Designing a minibinder against a DUF4351 domain-containing protein

A binder for this site has to cover exposed aromatic and aliphatic side chains while accommodating the charged and polar groups scattered among them. Burying nonpolar surface is generally favorable, but taking water away from a polar group has a cost unless a new partner replaces it. The target is a DUF4351 domain-containing protein from Alcaligenaceae, possibly just one domain of it, and the binder is a helical protein of 80 residues. All structures and binding effects here are computed rather than measured, and may be mistaken.

Target sequence: MEYVREFHGCRTHFRFPVVHLRHWFKLWDYLEKSAQENSFTMVVMAQLLAEKHRKGAPRVDAKIRLFRFLSQLSYAPHDMQQLARIIDWFLVLPAHFQEIFYQEIQSLKKDLNMTFITSFERNGIKQGMQLGLQKGREEGRREGVHDMLRAQIKIKFEMLPEWADMKIKKADAGDLERWICNVVTAQRVEDVFL

Starting binder: QSEEEKIEEAFEAMKKFLKSLGLDDPIDIVDELQDAAEEEDFVKFLKKADELFKAISSSSGNSIVLKLIIRFLYLIAIIQ

Predicted complex (target, then binder):
Amino acid sequence: MEYVREFHGCRTHFRFPVVHLRHWFKLWDYLEKSAQENSFTMVVMAQLLAEKHRKGAPRVDAKIRLFRFLSQLSYAPHDMQQLARIIDWFLVLPAHFQEIFYQEIQSLKKDLNMTFITSFERNGIKQGMQLGLQKGREEGRREGVHDMLRAQIKIKFEMLPEWADMKIKKADAGDLERWICNVVTAQRVEDVFL
Amino acid sequence: QSEEEKIEEAFEAMKKFLKSLGLDDPIDIVDELQDAAEEEDFVKFLKKADELFKAISSSSGNSIVLKLIIRFLYLIAIIQ
Repeated sequence: MEYVREFHGCRTHFRFPVVHLRHWFKLWDYLEKSAQENSFTMVVMAQLLAEKHRKGAPRVDAKIRLFRFLSQLSYAPHDMQQLARIIDWFLVLPAHFQEIFYQEIQSLKKDLNMTFITSFERNGIKQGMQLGLQKGREEGRREGVHDMLRAQIKIKFEMLPEWADMKIKKADAGDLERWICNVVTAQRVEDVFL
Repeated sequence: QSEEEKIEEAFEAMKKFLKSLGLDDPIDIVDELQDAAEEEDFVKFLKKADELFKAISSSSGNSIVLKLIIRFLYLIAIIQ
């Protein structure tokens, strides 16, 4: 915590996330060694790579290498499938890079249950229908998602501006899902709502 | 508002959210996650995060719920 304010002596709060990312990448070997016995480390590695390689060929290379690493682990088939979905969800690629990614990992599809991954991309529409079907009965649960998003913004950016709170109050399910994905990579609170 | 207070509020929001979904069994895991975060025990935190992740993903439920929980756990992990 104190590292952010004293690192370089004159920095703003924007330096805080960068310092933590470098700290975590120093622990990369530990994360890799822990992955077989702690599947959440795969999620941490995926998100760290997503923040380090925001676009272009480095991002697709990172995603390919992470999927190859995942394929070497001995997870149960259901866990392998869920992790592959989560990593794909975190490491979003433009369409042409996504085609390159699928070509590069095609030999791993059986091991990673990638048939479900293809289905998962289409499931965005089906999952949206699931949220829509529950809208009227799930109002309290929707408020819970709002509260969780507010808490996450407060943790990352140390405050929640009034304008941001108002956007959250007015959000539909699609907005909430996008903004939850943005929070981790956003460098400024405004970037959450892009 | 102090860092400890923001983290405490975040864990209370998480427990409230899980209870609103009828997911009472994971609450003990969330309490242990909060303890690990307050102790700054990175290894314990990752172990409990894995337990929570598995408990939530086994419900095979709403993808936005899983995404929200995972993002929360990641954010708490990275600020340690």

In the starting model, binder helix 1 lies against the target around Met148, and helix 3 covers target Tyr30 and Phe40. Helix 4 runs between target helices, touching Phe90 and Val44 on one side and Gln152 and Ile180 on the other. Each mutant is made from, and compared with, the best design so far, called the template. Mutations are always in the binder.

Mutant 1. A77L is predicted to stabilize the complex. Ala77, in helix 4, has no consistent contact with the target, whereas leucine reaches target Trp24 and Val44. Binder Ile70 also picks up target Val43. The longer side chain probably buries nonpolar surface that a methyl group leaves uncovered. This mutant becomes the template.

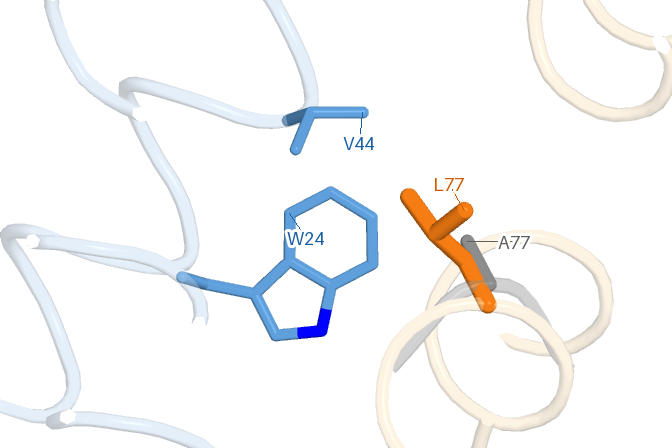
A77L beside target Trp24 and Val44, with the old side chain in gray, the new one in orange and target residues in blue. Dashes in these pictures mark polar contacts in a single prediction; the description keeps to bonds found in a majority of the models.

Mutant 2. With S20E and F42L, computed binding is essentially unchanged. In helix 1, Ser20 only grazes target Gly140 and Arg141, while glutamate meets target Glu143 and hydrogen-bonds to the backbone of Gly144. In helix 3, Phe42 rests against target Trp24, Leu27 and Tyr30, of which leucine keeps only Trp24. A gain may offset a loss, or neither may matter much. The template stays.

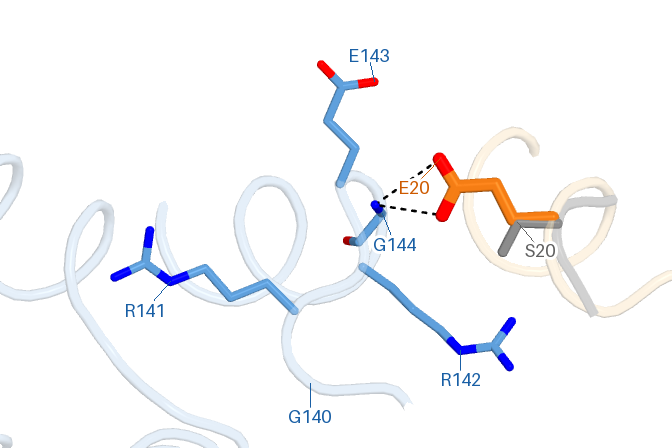
S20E and the target stretch from Gly140 to Gly144.

Mutant 3. E40F with A49L scores far below the template and is discarded. Binder Glu40, in a loop, had hydrogen-bonded to the backbone of target Met1, and Ala49 in helix 3 had sat against target Phe40. The mutant cannot be placed reliably on the target, so its contacts are unknown. Crowding by leucine or loss of the loop's hydrogen bond could be responsible.

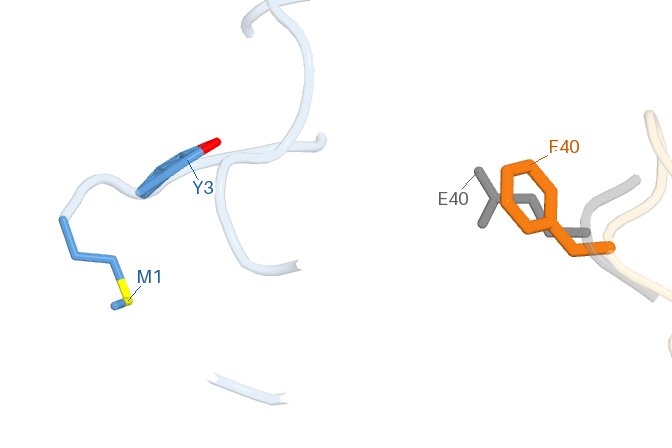
E40F with target Met1 and Tyr3.

Mutant 4. Combining K47R and L77Y is predicted to destabilize the complex severely. Residue 47 in helix 3 only brushes target Asn38, whether lysine or arginine. The binder adopts a different pose, in which Tyr77 touches target Pro17 instead of Trp24 and Val44. A bulky phenol may not fit where leucine does, although the paired mutations leave the cause uncertain. Neither is kept.

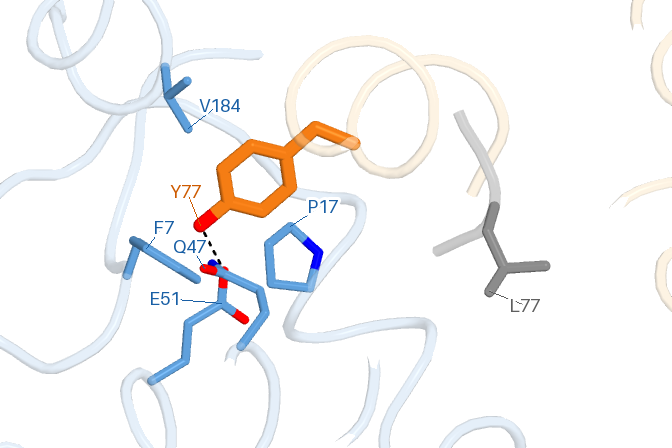
L77Y, with the old binder laid onto the new pose, among target Phe7, Pro17, Gln47, Glu51 and Val184.

Mutant 5. The pair I70A and R71Q, both in helix 4, scores level with the template, which is retained. Ile70 touches target Phe40, Val43, Ile86 and Phe90, but alanine reaches only Phe90. Arg71 lies along target Phe90, Ile180, Cys181 and Val184 and hydrogen-bonds to the Cys181 backbone. Glutamine stays against target Ile180 and Val184 and bonds instead to Gln152 and the Ile180 backbone. These new bonds may compensate for the lost packing.

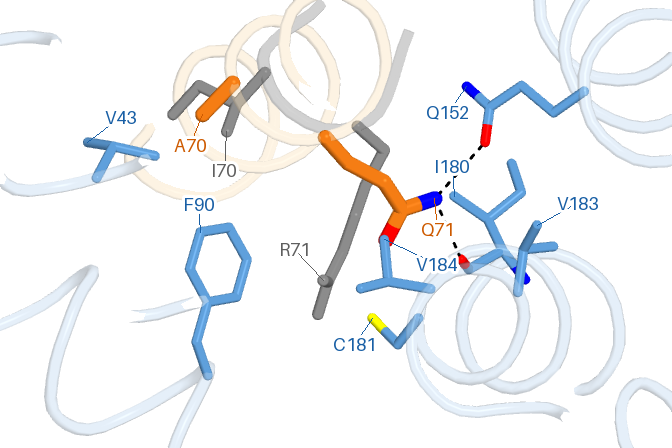
R71Q and I70A with target Val43, Phe90, Gln152, Ile180, Cys181 and Val184.

Mutant 6. L77M leaves the modelled interface about as good as before. Methionine touches the same target residues as leucine, Trp24 and Val44, suggesting that either medium-sized nonpolar side chain can fill this space. Leucine remains in the template.

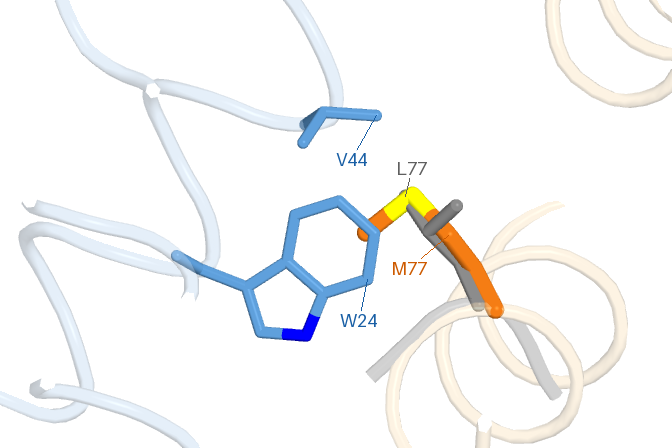
L77M next to target Trp24 and Val44.

Mutant 7. L68G is expected to be a weaker binder. Leu68 in helix 4 nestles against target Val145, Met148 and Ile180. Glycine gives up that packing and makes only a backbone hydrogen bond to target Gln152. Binder Lys67 gains a salt bridge to target Glu177, but binder Met14 loses target Met148. Removing the side chain probably leaves a gap, and glycine also tends to destabilize helices. It is not adopted.

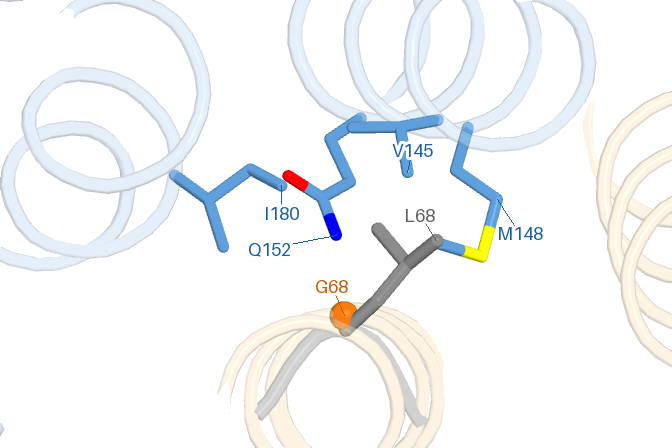
L68G among target Val145, Met148, Gln152 and Ile180.

Mutant 8. Computed binding holds steady with F17Y. Both rings, projecting from helix 1, lie over target Gly144, Val145 and Met148. A glycine in a target helix leaves a flat patch that suits an aromatic ring, and the added hydroxyl finds no hydrogen-bond partner on the target. The template keeps phenylalanine.

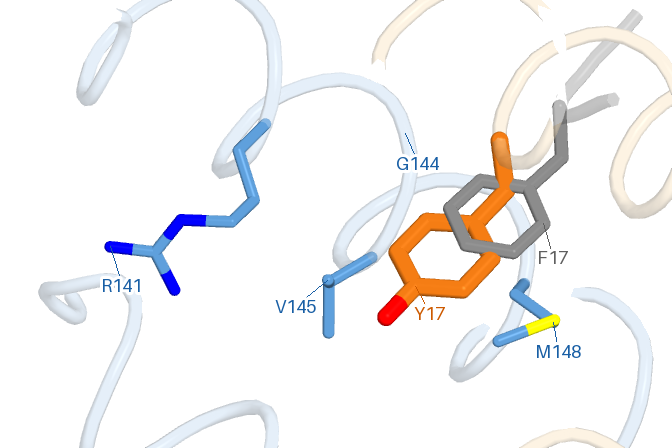
F17Y with target Arg141, Gly144, Val145 and Met148.

Mutant 9. Under Y74F and L77A, the modelled interface deteriorates sharply. Tyr74 in helix 4 contacts target Val44, Gln47, Leu48, Glu51 and Val184, and hydrogen-bonds to Glu51. Phenylalanine cannot make that bond and also loses touch with target Leu48. Ala77 retains target Trp24 but not Val44. Since L77A undoes the favorable first mutation, it likely explains part of the drop, and the missing hydroxyl may add to it. Both are rejected.

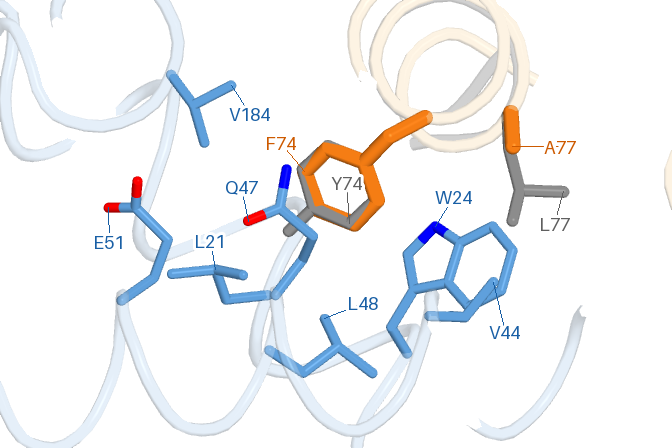
Y74F and L77A with target Trp24, Val44, Gln47, Leu48, Glu51 and Val184.

Mutant 10. R71E makes no real difference to predicted stability, despite reversing a charge. Glutamate keeps target Phe90 and Val184 but loses Ile180, Cys181 and the backbone hydrogen bond. Elsewhere, binder Lys6 gains a hydrogen bond to the backbone of target Glu158, while binder Met14 parts from target Met148 and binder Asp50 from target Phe40. A positive charge at 71 appears dispensable. The template is unchanged.

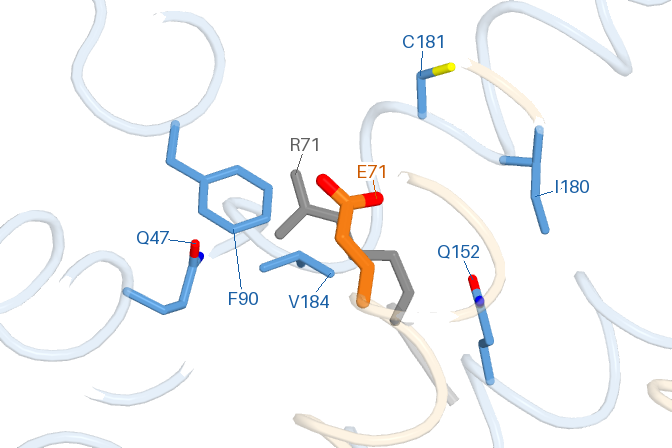
R71E with target Gln47, Phe90, Gln152, Ile180, Cys181 and Val184.

Mutant 11. With R71M, computed binding goes down steeply, so Arg71 stays. Methionine keeps arginine's packing partners and adds target Trp89, but loses the bond to the Cys181 backbone. Binder Met14 and Asp50 lose contacts too. R71E suffers those same losses without penalty, so the contacts do not explain the result. Arginine, glutamine and glutamate all have polar tips, which this position may prefer.

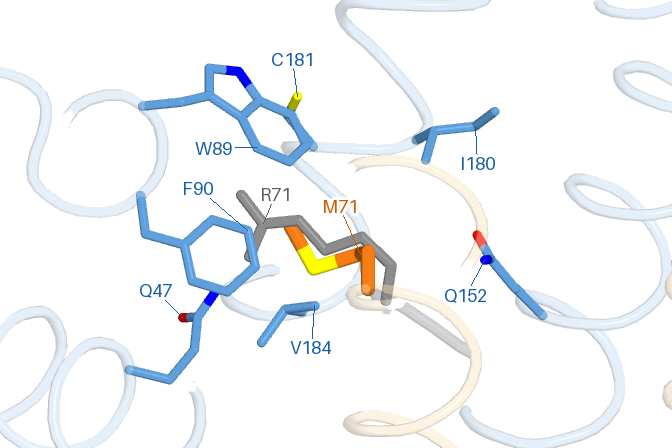
R71M with target Trp89, Phe90, Gln152, Ile180, Cys181 and Val184.

Mutant 12. F72V scores much like the template and does not replace it. Phe72 in helix 4 touches target Met148, and valine touches both Met148 and Gln152. Elsewhere, binder Asp50 and Phe53 lose target Phe40, and binder Arg71 approaches the like charge of target Lys156. An aromatic ring seems unnecessary at 72.

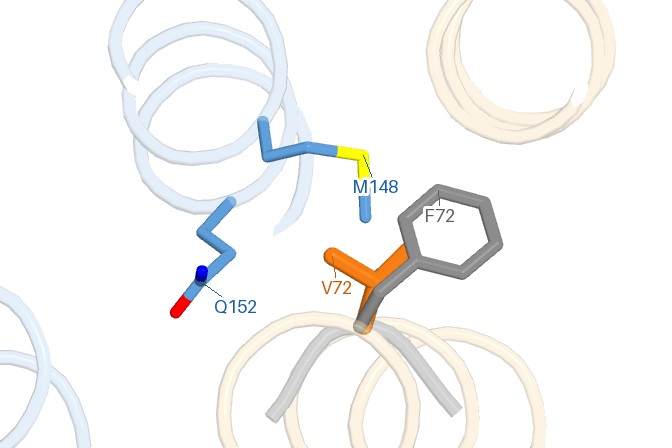
F72V beside target Met148 and Gln152.

Mutant 13. Together, E40G and Y74F are predicted to destabilize the complex. Glycine in the binder loop loses the hydrogen bond to target Met1 and has no regular contact. Phe74 holds only target Gln47 and Val184, giving up Val44, Leu48 and the bond to Glu51. Y74F has now appeared in two poorer mutants, which suggests that the hydroxyl matters, but both carry a second mutation. The template stands.

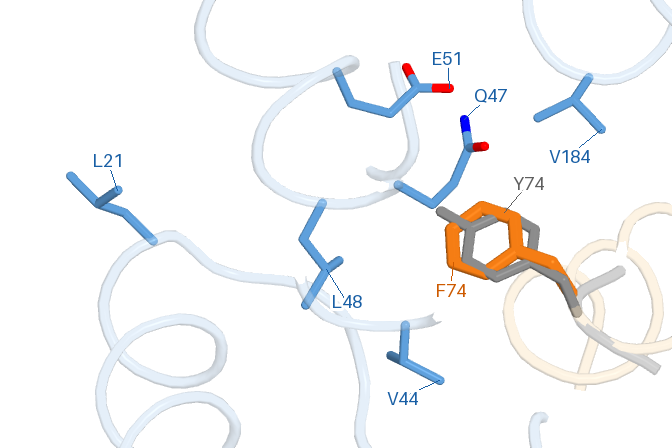
Y74F with target Val44, Gln47, Leu48, Glu51 and Val184.

Mutant 14. For I64L with I76M, both in helix 4, computed binding stays about where it was. Leu64 adds target Leu131 to the Glu177 contact of isoleucine, and Met76 settles against target Ile155, which Ile76 hardly reaches. This extra nonpolar contact may be too peripheral to count, and neither mutation is carried forward.

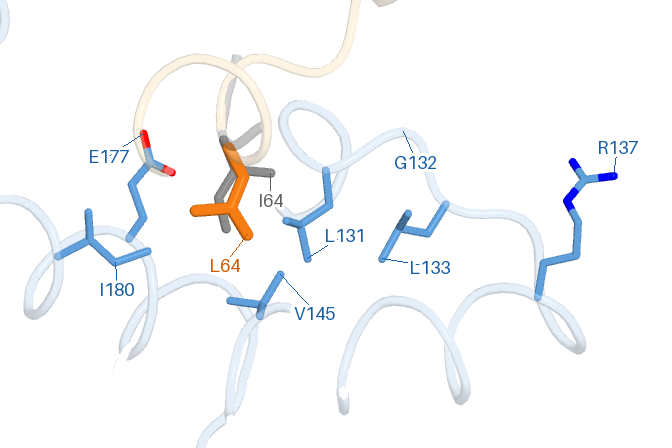
I64L with target Leu131, Arg137, Val145, Glu177 and Ile180.

Mutant 15. D50N with L68T is expected to be a stronger binder. In helix 3, Asn50 keeps aspartate's contacts with target Asn38 and Phe40, including the Phe40 backbone hydrogen bond, but drops the bonds to Ser39. Thr68 retains target Met148, releases Val145 and Ile180, and makes a backbone hydrogen bond to Gln152. Nearby, binder Ile64 now reaches target Val145 and Leu176, and binder Ser63 bonds to target Glu177. A neutral amide may be cheaper to bury than a carboxylate, and threonine may let helix 4 settle without the gap that glycine leaves. Neither mutation can take sole credit, and both enter the template.

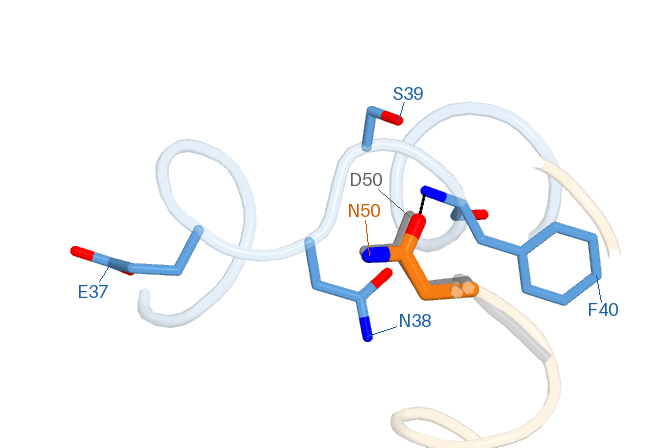
D50N beside target Glu37, Asn38, Ser39 and Phe40.

Mutant 16. K54R neither improves nor worsens the modelled interface appreciably. Lys54 in helix 3 only skims target Ser39 and Asp79. Arginine forms a salt bridge with target Asp79, while binder Val65 loses target Arg141. Exposed salt bridges often yield little because water competes for both partners, which may apply here. Lysine is kept.

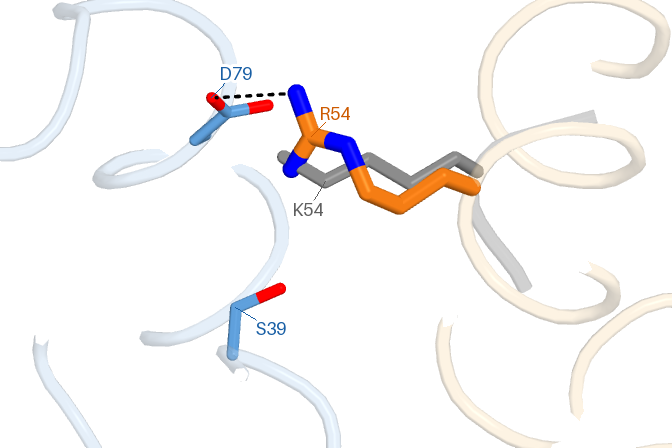
K54R with target Ser39 and Asp79.

The best design overall is mutant 15, carrying A77L, D50N and L68T. It scores far above the starting binder, and its interface is predicted with confidence.

Final binder: QSEEEKIEEAFEAMKKFLKSLGLDDPIDIVDELQDAAEEEDFVKFLKKANELFKAISSSSGNSIVLKTIIRFLYLILIIQ

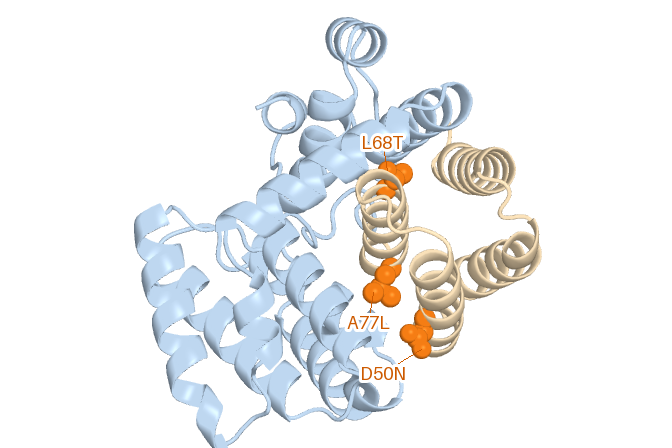
The whole final complex, with the target in pale blue, the binder in pale orange and the side chains that differ from the start as orange spheres.

The predictions favor a largely nonpolar binding face with well-placed polar groups. On helix 4, they favor leucine or methionine at 77 against target Val44, and probably tyrosine at 74 for its hydrogen bond to target Glu51. Position 71 accepts polar side chains of either charge, and Thr68 does well in combination with Asn50 on helix 3. Target Phe40 is surrounded by binder Leu46, Ala49, Asn50, Phe53 and Leu73, although few of these are tested. Target Met148 is covered by binder Met14, an aromatic ring at 17, Thr68 and a nonpolar residue at 72.

The predictions disfavor glycine at 68, methionine at 71 and alanine at 77. Tyrosine at 77, phenylalanine at 74, leucine at 49 and replacements for binder Glu40 also call for caution, though each appears only alongside another mutation. Extra contacts at 54, 64 and 76 bring no clear computed gain.